# Side-chain swaps in a minibinder against a hemerythrin-like protein

The target is a hemerythrin-like domain-containing protein from Herminiimonas.

Target sequence: MTTINAYLNADHPSCDTPFSELEDHARAGNWRQTKETFLTLQQALEQHLGMEEELLFPAFEKITGNRNGPTGIMRMEHGLIRNILVRMAYALAQRDAADFLHHADTLLTTLQQHNLKEVNILRLMADCILLSKHVDIIDATTPRTAVSA

Starting binder sequence: SSRPLTLDEIRELAVERFSESGLPVDRMTPSEFSIVEQYLALLEAGGASRETVAREIERAIRVIQKRRRQ

Predicted starting complex, target first:
């Protein structure tokens, strides 16, 4: 439990540390530091989201045969996160502190809710796999209707 | 035939294959490590055979290599 919880918390960008620093820079009009902090945050977040989308979500979807379950919700929320990042990048380019800070608050709230859902969905994924273990779902080249006796 | 691997067997194969590919597990970022661990747990839960696990570990290596180059 401690190891799993530590990894779950460490796998998500620290919303408290980078956001506080990011917001302070934007509030002070320190646009060089705001840009540097934002790009660091964006890169770390995109690395995390991208690995989930390319590795973790497809594995779950293959195992369960379902793309419209928990991973579908997570993919949609990844889209919302990226849209907020685009709006922040635009506000940064315009040096519009009020708009940037508004979207930063939205991003922080969205990430906190996403992280809570992600923890719950990982638990749901485990339960779904246990319920569906009679289905041959690892072999992508085999029809998904095969069932182990 | 193709019996499912245990999680310990999957982890052992992963350590071997990641090392052989120049991506030793101890050099992974915390995010990479956690996502790979969750991935290996899904493979175990899905009853993956050794052949399937080996193929999926190679896929995970390629995903990490690709994203590191970006």
């Amino acid at each position: 439990m401690t190891t799993i919880n530590a990894y779950l918390n460490a796998d998500h960008p620290s919303c408290d540390t980078p956001f506080s620093e990011l917001e302070d820079h934007a509030r002070a009009g320190n646009w060089r530091q705001t840009k540097e902090t934002f790009l660091t945050l964006q890169q770390a977040l995109e690395q995390h989201l991208g690995m989930e989308e390319e590795l973790l979500f497809p594995a779950f979807e293959k195992i369960t045969g379902n793309r419209n379950g928990p991973t579908g919700i997570m993919r949609m929320e990844h889209g919302l996160i990226r849209n907020i990042l685009v709006r922040m990048a635009y506000a940064l380019a315009q040096r519009d502190a009020a708009d940037f800070l508004h979207h930063a608050d939205t991003l922080l709230t969205t990430l906190q809710q996403h992280n809570l859902k992600e923890v719950n969905i990982l638990r749901l994924m485990a339960d779904c796999i246990l319920l569906s273990k009679h289905v041959d779902i690892i072999d992508a080249t085999t029809p998904r209707t095969a069932v182990s006796a | 035939s193709s019996r499912p691997l245990t999680l310990d067997e999957i982890r052992e194969l992963a350590v071997e294959r990641f090392s052989e590919s120049g991506l030793p597990v101890d050099r992974m970022t915390p995010s990479e490590f956690s996502i790979v661990e969750q991935y290996l747990a899904l493979l175990e839960a899905g009853g993956a055979s050794r052949e399937t696990v080996a193929r999926e570990i190679e896929r995970a290596i390629r995903v990490i290599q690709k994203r590191r180059r970006q």

All structures, and all gains, losses and ties in binding, are computed rather than measured.

## S34M/L42K/R55V

One would expect the S34M/L42K/R55V mutant to bind far more weakly than the starting design, the first running best. No reliable complex emerges. Binder Leu42, in helix 2, originally rests against target Leu56, Phe60 and Ile129. Burying a charged lysine there is probably costly, although the other swaps may contribute.

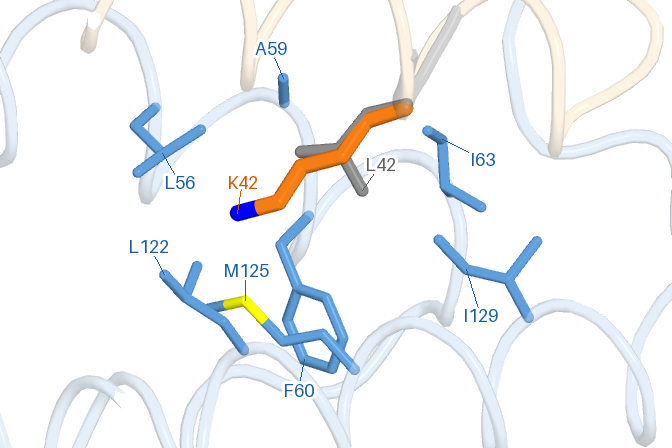
L42K on the earlier pose near target Leu56, Phe60 and Ile129, with the old side chain gray, the new one orange and target residues blue. Here and below, any dashes link polar atoms that lie close in one sampled model; a bond that most other predictions lack is treated as absent in the text.

## E32L/Y39M/A48M/Q70K

Predicted binding after E32L/Y39M/A48M/Q70K is far worse than that of the running best. Leucine cannot reproduce the hydrogen bond from binder Glu32 to target Gln47, and methionine replaces a ring that lay against target Leu55 and Ala59. Without a dependable pose, the cause stays open.

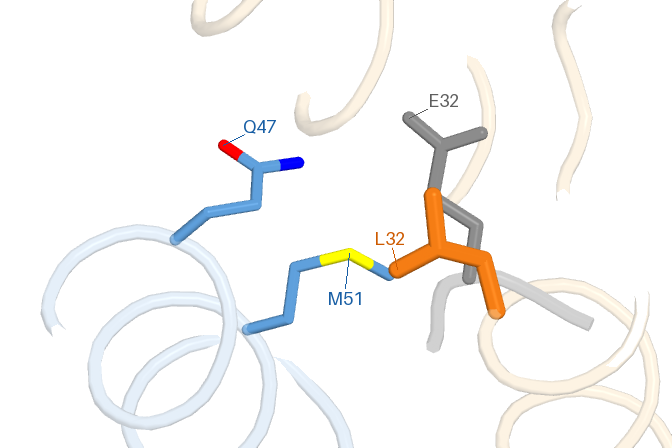
E32L on the earlier pose, beside target Gln47 and Met51.

## F33R/I35A/R67Y

Modelled affinity after F33R/I35A/R67Y is reduced. Binder Ile35, in helix 2, spans target His48, Met51 and Glu52, whereas alanine reaches only Met51. In helix 3, Tyr67 trades arginine's salt bridges to target Glu46 and Glu54 for ring packing and a hydrogen bond to Glu54. The pose shifts, and binder Leu42 leaves target Leu56.

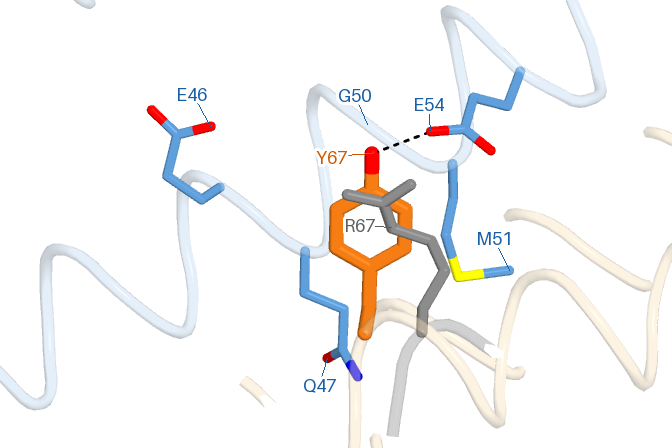
R67Y among target Glu46, Gln47, Gly50, Met51 and Glu54.

## Y39W/A60R/V63Y

Given Y39W/A60R/V63Y, computed binding drops sharply, with no trustworthy pose. Binder Tyr39 and Ala60 both touch target Leu55 in the running best, and Val63 touches target Glu54. Every replacement is larger, so crowding is a plausible cause.

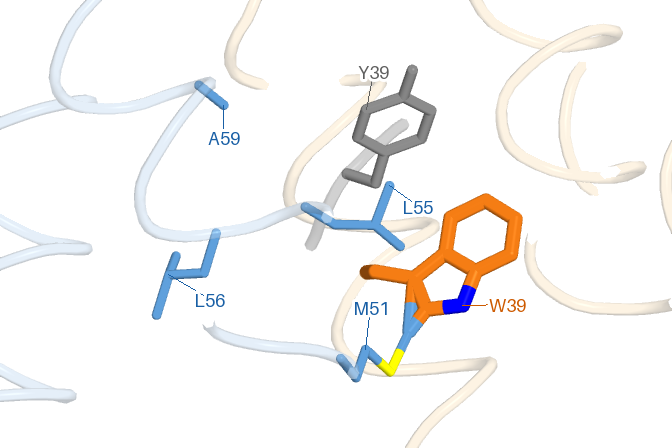
Y39W near target Met51, Leu55, Leu56 and Ala59.

## L43N/A48G/R59A

It would seem that L43N/A48G/R59A leaves predicted affinity much lower. The binder finds no clear placement. Alanine removes the hydrogen bond from binder Arg59 to the backbone of target Glu54. The other positions have no lasting target contact, but might affect the binder's fold.

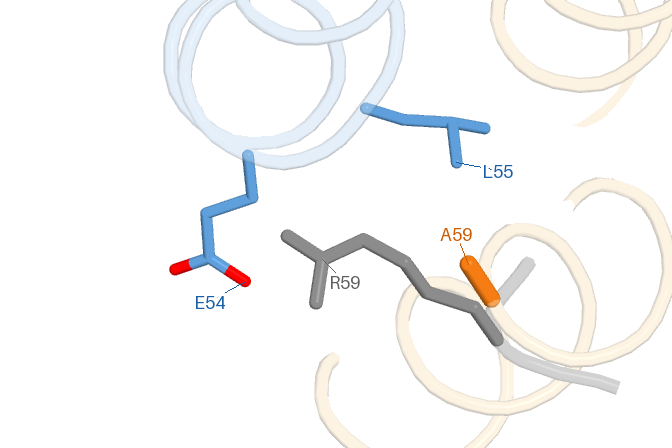
R59A on the earlier pose, beside target Glu54 and Leu55.

## P30R/A45K/T52S/E56R

The P30R/A45K/T52S/E56R mutant is expected to bind far more weakly than the running best, and its pose is uncertain. Of these binder residues, only Ala45 steadily touches the target, at Ile129. Lysine may suit that nonpolar neighbour poorly, though the swaps also add considerable positive charge overall.

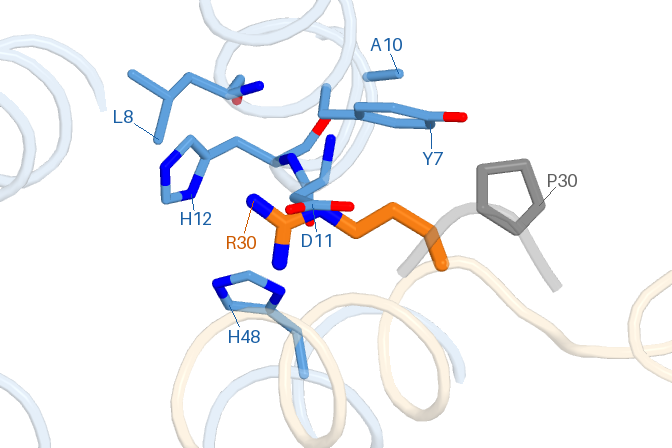
P30R on the earlier pose, near target Tyr7, Asp11 and His48.

## E32Q/I35T/R55Q

Predicted binding after E32Q/I35T/R55Q is on par with that of the running best. Binder Gln32 loses the hydrogen bond to target Gln47, and Thr35 keeps only target Met51. As the pose shifts, binder Arg59 gains a hydrogen bond to the backbone of target Leu55, perhaps compensating. The starting design is retained.

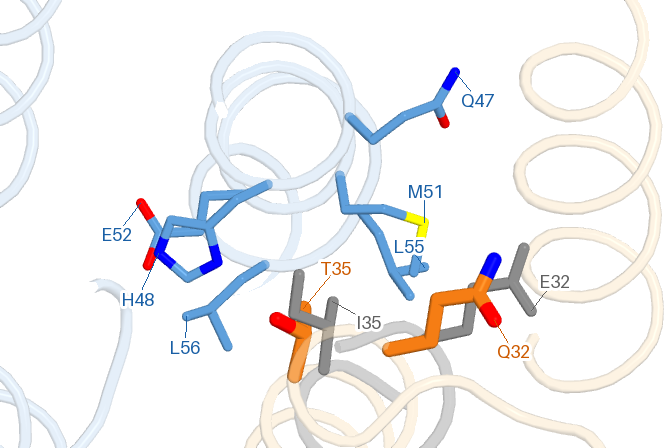
I35T and E32Q near target Gln47, His48, Met51 and Glu52.

## S31I/E32S/T52L

Computed affinity after S31I/E32S/T52L is reduced. Binder Ile31 touches target Cys15 and His48 but lacks serine's hydrogen bond to His48, and Ser32 only grazes the target. Binder Leu52 reaches target Val135 and Ile138, yet the shifted pose gives up contacts with target Leu55, Leu56 and Ile129. The added nonpolar contacts apparently fail to offset these losses.

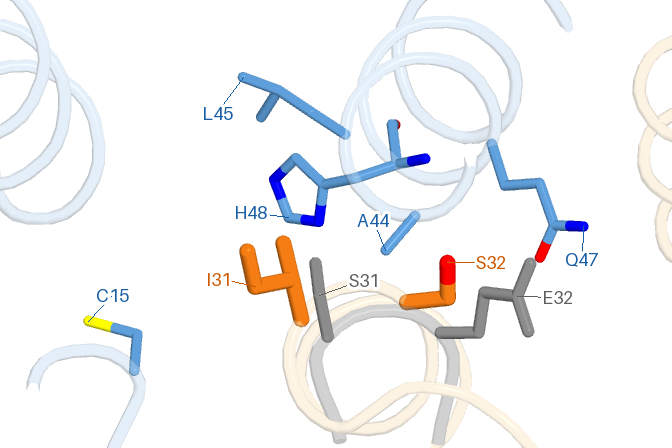
S31I and E32S near target Cys15, Gln47 and His48, with the old binder laid onto the new pose.

## E32D/A45G/K66L

With E32D/A45G/K66L, modelled binding falls steeply and no convincing complex forms. Leucine cannot keep the salt bridge from binder Lys66 to target Glu54. Glycine removes the methyl group facing target Ile129 and may loosen helix 2, while aspartate shortens the reach toward target Gln47. Any of these could matter.

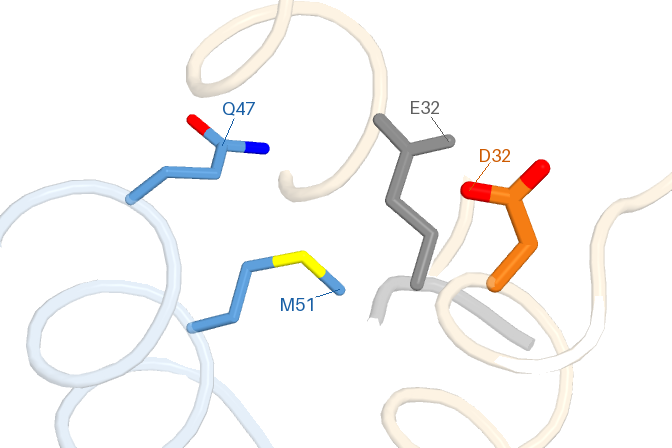
E32D on the earlier pose, beside target Gln47 and Met51.

## P30I/Q38E/A45T/A60N

P30I/Q38E/A45T/A60N appears to leave predicted affinity much lower. Binder Gln38 touches target Leu56 and Leu122, whereas Glu38 loses Leu56 and brings a negative charge near target Glu118. Repulsion there, with binder Leu42 also leaving Leu56, may outweigh the new contacts of Ile30 with target Tyr7 and Thr45 with target Leu130.

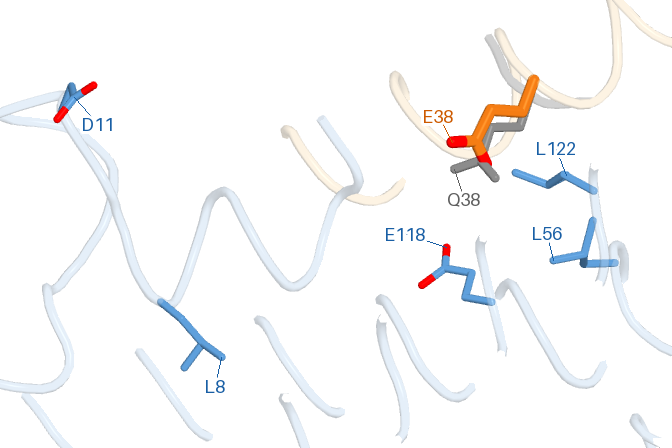
Q38E near target Asp11, Leu56, Glu118 and Leu122.

## R27E/Y39L/A41R

One would expect the R27E/Y39L/A41R mutant to bind more tightly than the running best. The contacts do not readily explain why. Binder Leu39 only brushes target Leu55, Leu56 and Ala59, and neither Glu27 nor Arg41 holds a target contact. In the shifted pose, binder Arg59 gains a hydrogen bond to the target Leu55 backbone, while Glu32 loses its bond to target Gln47. This mutant becomes the running best.

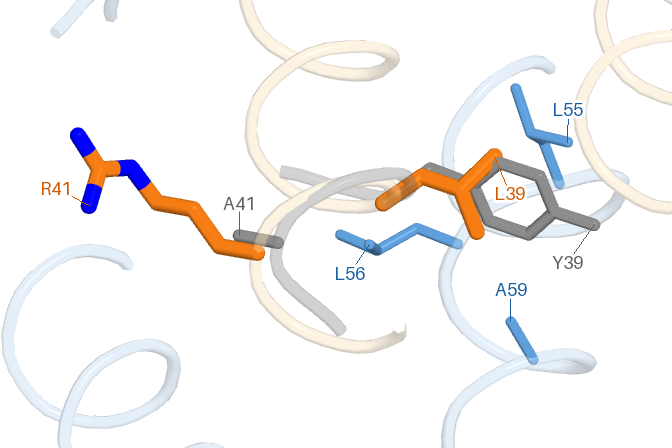
Y39L and A41R, with target Leu55, Leu56 and Ala59.

## P30Y/S31V/L39S/R67E

Modelled binding after P30Y/S31V/L39S/R67E is far worse than that of the running best, and no pose is credible. Binder Arg67 pairs with target Glu46 and Glu54, which would probably repel glutamate. Val31 cannot keep serine's hydrogen bond to target His48, Tyr30 adds bulk beside target Tyr7, and Ser39 puts a polar group by target leucines.

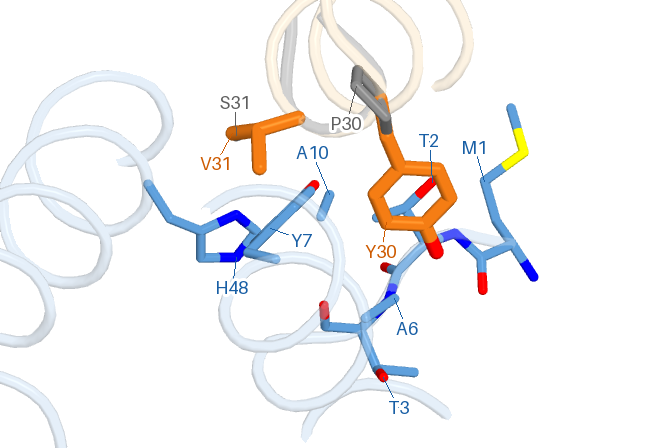
P30Y and S31V on the earlier pose, near target Tyr7 and His48.

## Q38M/R41V/A45L/R67Y

Predicted affinity after Q38M/R41V/A45L/R67Y is improved, and this mutant becomes the running best. Binder Met38 contacts target Leu56, Val41 newly reaches Leu122, and Leu45 meets Ala126 in place of Ile129. Binder Leu42 likewise exchanges Ile129 for target Leu122 and Met125. Nonpolar side chains plausibly suit this greasy patch.

Binder Tyr67 gives up arginine's salt bridges, lies over target Gln47, Gly50 and Met51, and hydrogen-bonds to Glu54. R67Y also appears in an earlier mutant predicted to be weaker, so its own contribution is unresolved.

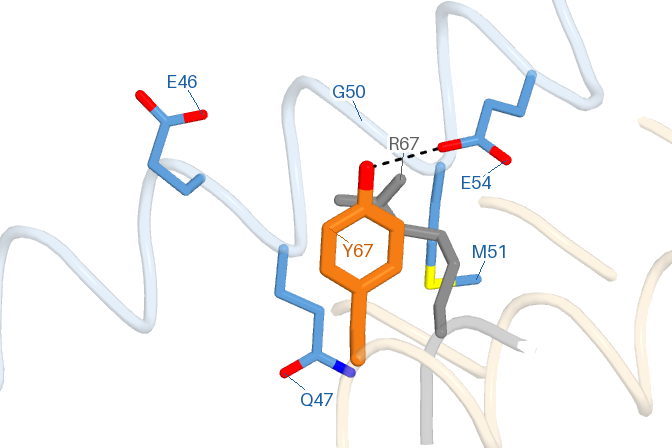
R67Y beside target Glu46, Gln47, Gly50, Met51 and Glu54.

## M28F/E32H/R59A

Given M28F/E32H/R59A, computed binding drops. Binder His32 preserves glutamate's contacts with target Gln47 and Met51, and Phe28 stays off the interface. Ala59 loses the hydrogen bond to the target Glu54 backbone and most contact with Leu55. That may underlie the shift in which binder Leu42 leaves target Phe60 and Leu122.

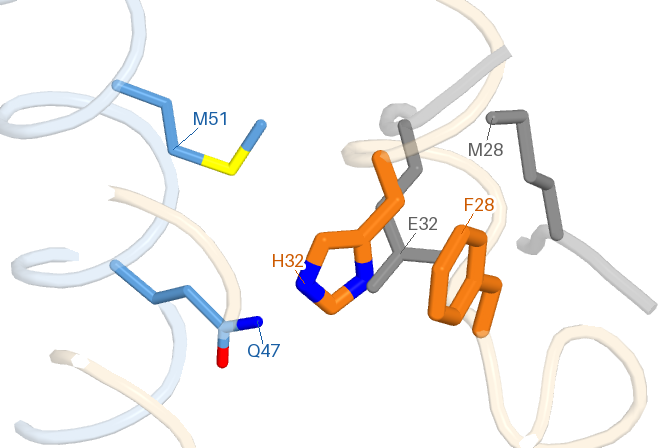
E32H and M28F, with target Gln47 and Met51.

## S2P/I35H/M38R/Y67L

It would seem that S2P/I35H/M38R/Y67L lowers predicted affinity. Binder Arg38 forms salt bridges with target Asp11 and Glu118 but leaves Leu56. His35 keeps only target Met51, Leu67 cannot hydrogen-bond to target Glu54, and Leu42 slips off target Phe60 and Leu122. The new charge pairs apparently do not cover these losses.

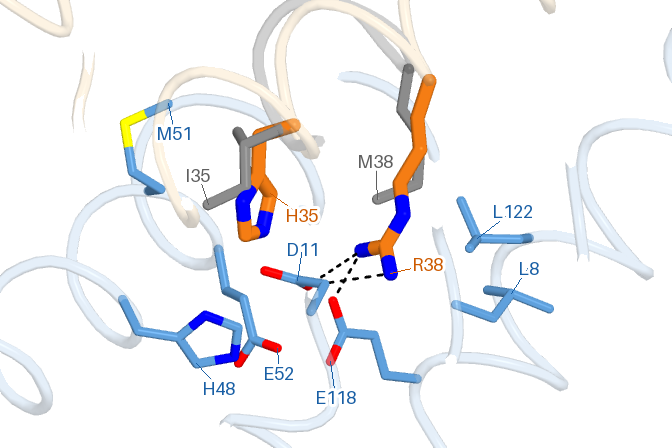
M38R and I35H near target Asp11, Met51, Glu118 and Leu122.

## E32W/I35L/R59Q

The E32W/I35L/R59Q mutant is expected to bind more weakly than the running best. Binder Leu35 reaches target Tyr7 and Leu55 but leaves His48. Hydrogen bonds disappear from binder positions 31, 32 and 59 to target His48, Gln47 and the Glu54 backbone, respectively. Their combined loss, along with binder Leu42 leaving target Phe60, may explain the decline.

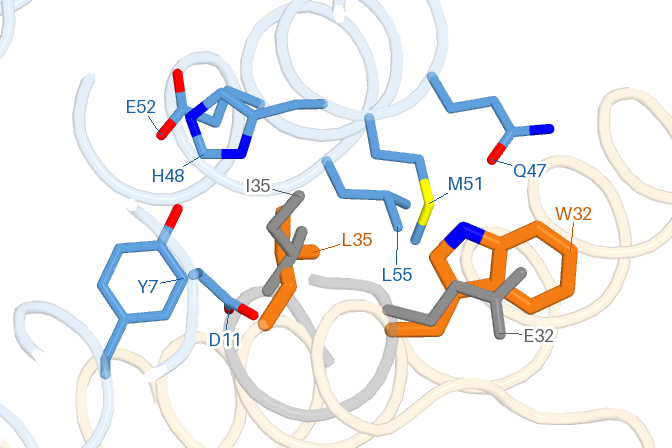
I35L and E32W near target Tyr7, Gln47, His48, Met51 and Leu55.

## L45I/G46F/Y67Q

Predicted binding after L45I/G46F/Y67Q is worse than that of the running best. Binder Ile45 adds target Ile129, and Phe46 reaches target Ile63 and Thr64, but the pose shifts and binder Leu42 leaves target Leu56. Gln67 retains only target Met51, suggesting that it covers this helix less well than tyrosine.

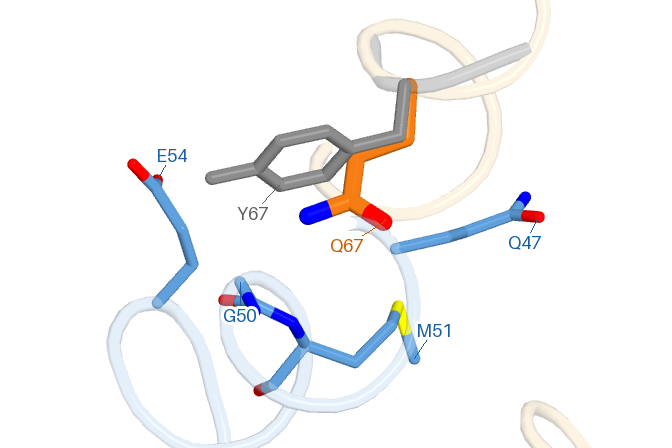
Y67Q near target Gln47, Gly50, Met51 and Glu54, with the old binder laid onto the new pose.

## F33R/I35A/S49N/R55E

Modelled affinity after F33R/I35A/S49N/R55E is reduced. Only binder position 35 steadily touches the target, and alanine again keeps just Met51. The pose shifts, breaking hydrogen bonds to target His48 and Gln47. Threonine at 35 also kept only Met51 without a predicted penalty, and F33R accompanies I35A both times, so an effect of Arg33 on the fold remains possible.

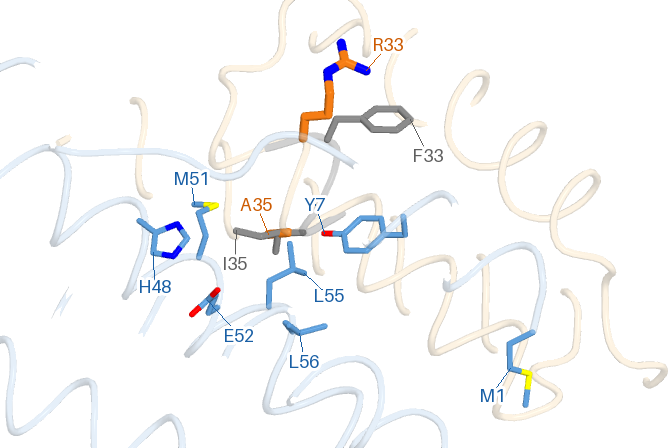
I35A and F33R, with target His48, Met51, Glu52 and Leu55.

## The best design and what the target wants

The best design combines R27E/Y39L/A41R with Q38M/R41V/A45L/R67Y, leaving valine at 41. It is predicted to bind far better than the start, with a confidently modelled interface.

Final binder sequence: SSRPLTLDEIRELAVERFSESGLPVDEMTPSEFSIVEMLLVLLELGGASRETVAREIERAIRVIQKYRRQ

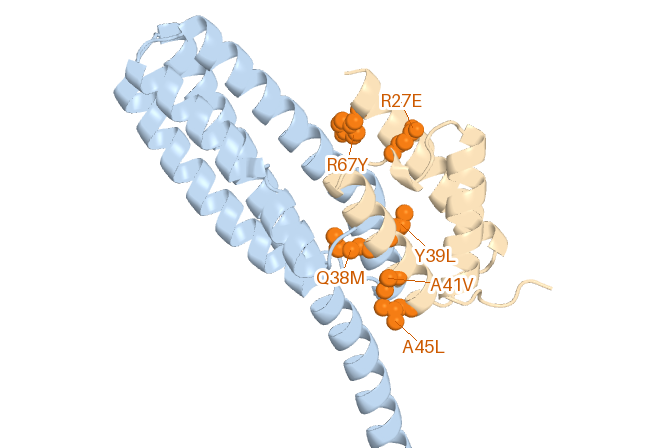
The whole final complex, with the target pale blue, the binder pale orange and side chains that differ from the start as orange spheres.

No swap is tested alone, so these preferences are inferences. The predictions favor a nonpolar face on binder helix 2. Leu42 sits against target Leu56, Phe60, Leu122 and Met125, surrounded by binder Met38, Leu39, Val41 and Leu45. Binder Ile35 covers target His48, Met51 and Glu52, although threonine is tolerated in one combination. At the edge, binder Ser31 hydrogen-bonds to target His48, while the bond from Glu32 to target Gln47 appears dispensable.

On helix 3, the predictions favor hydrogen-bond donors around target Glu54: binder Arg59 for its backbone, Lys66 for a salt bridge, and tyrosine or arginine at 67. Compact nonpolar side chains at binder 60, 63 and 64 fit against target Met51 and Leu55.

The predictions disfavor combinations that put lysine at binder 42 or 45, glutamate at 38 or 67, or bulky residues at 60 and 63, as well as those that remove Arg59 or Lys66. They also disfavor new peripheral contacts that come at the expense of Leu42's fit in the target's nonpolar patch.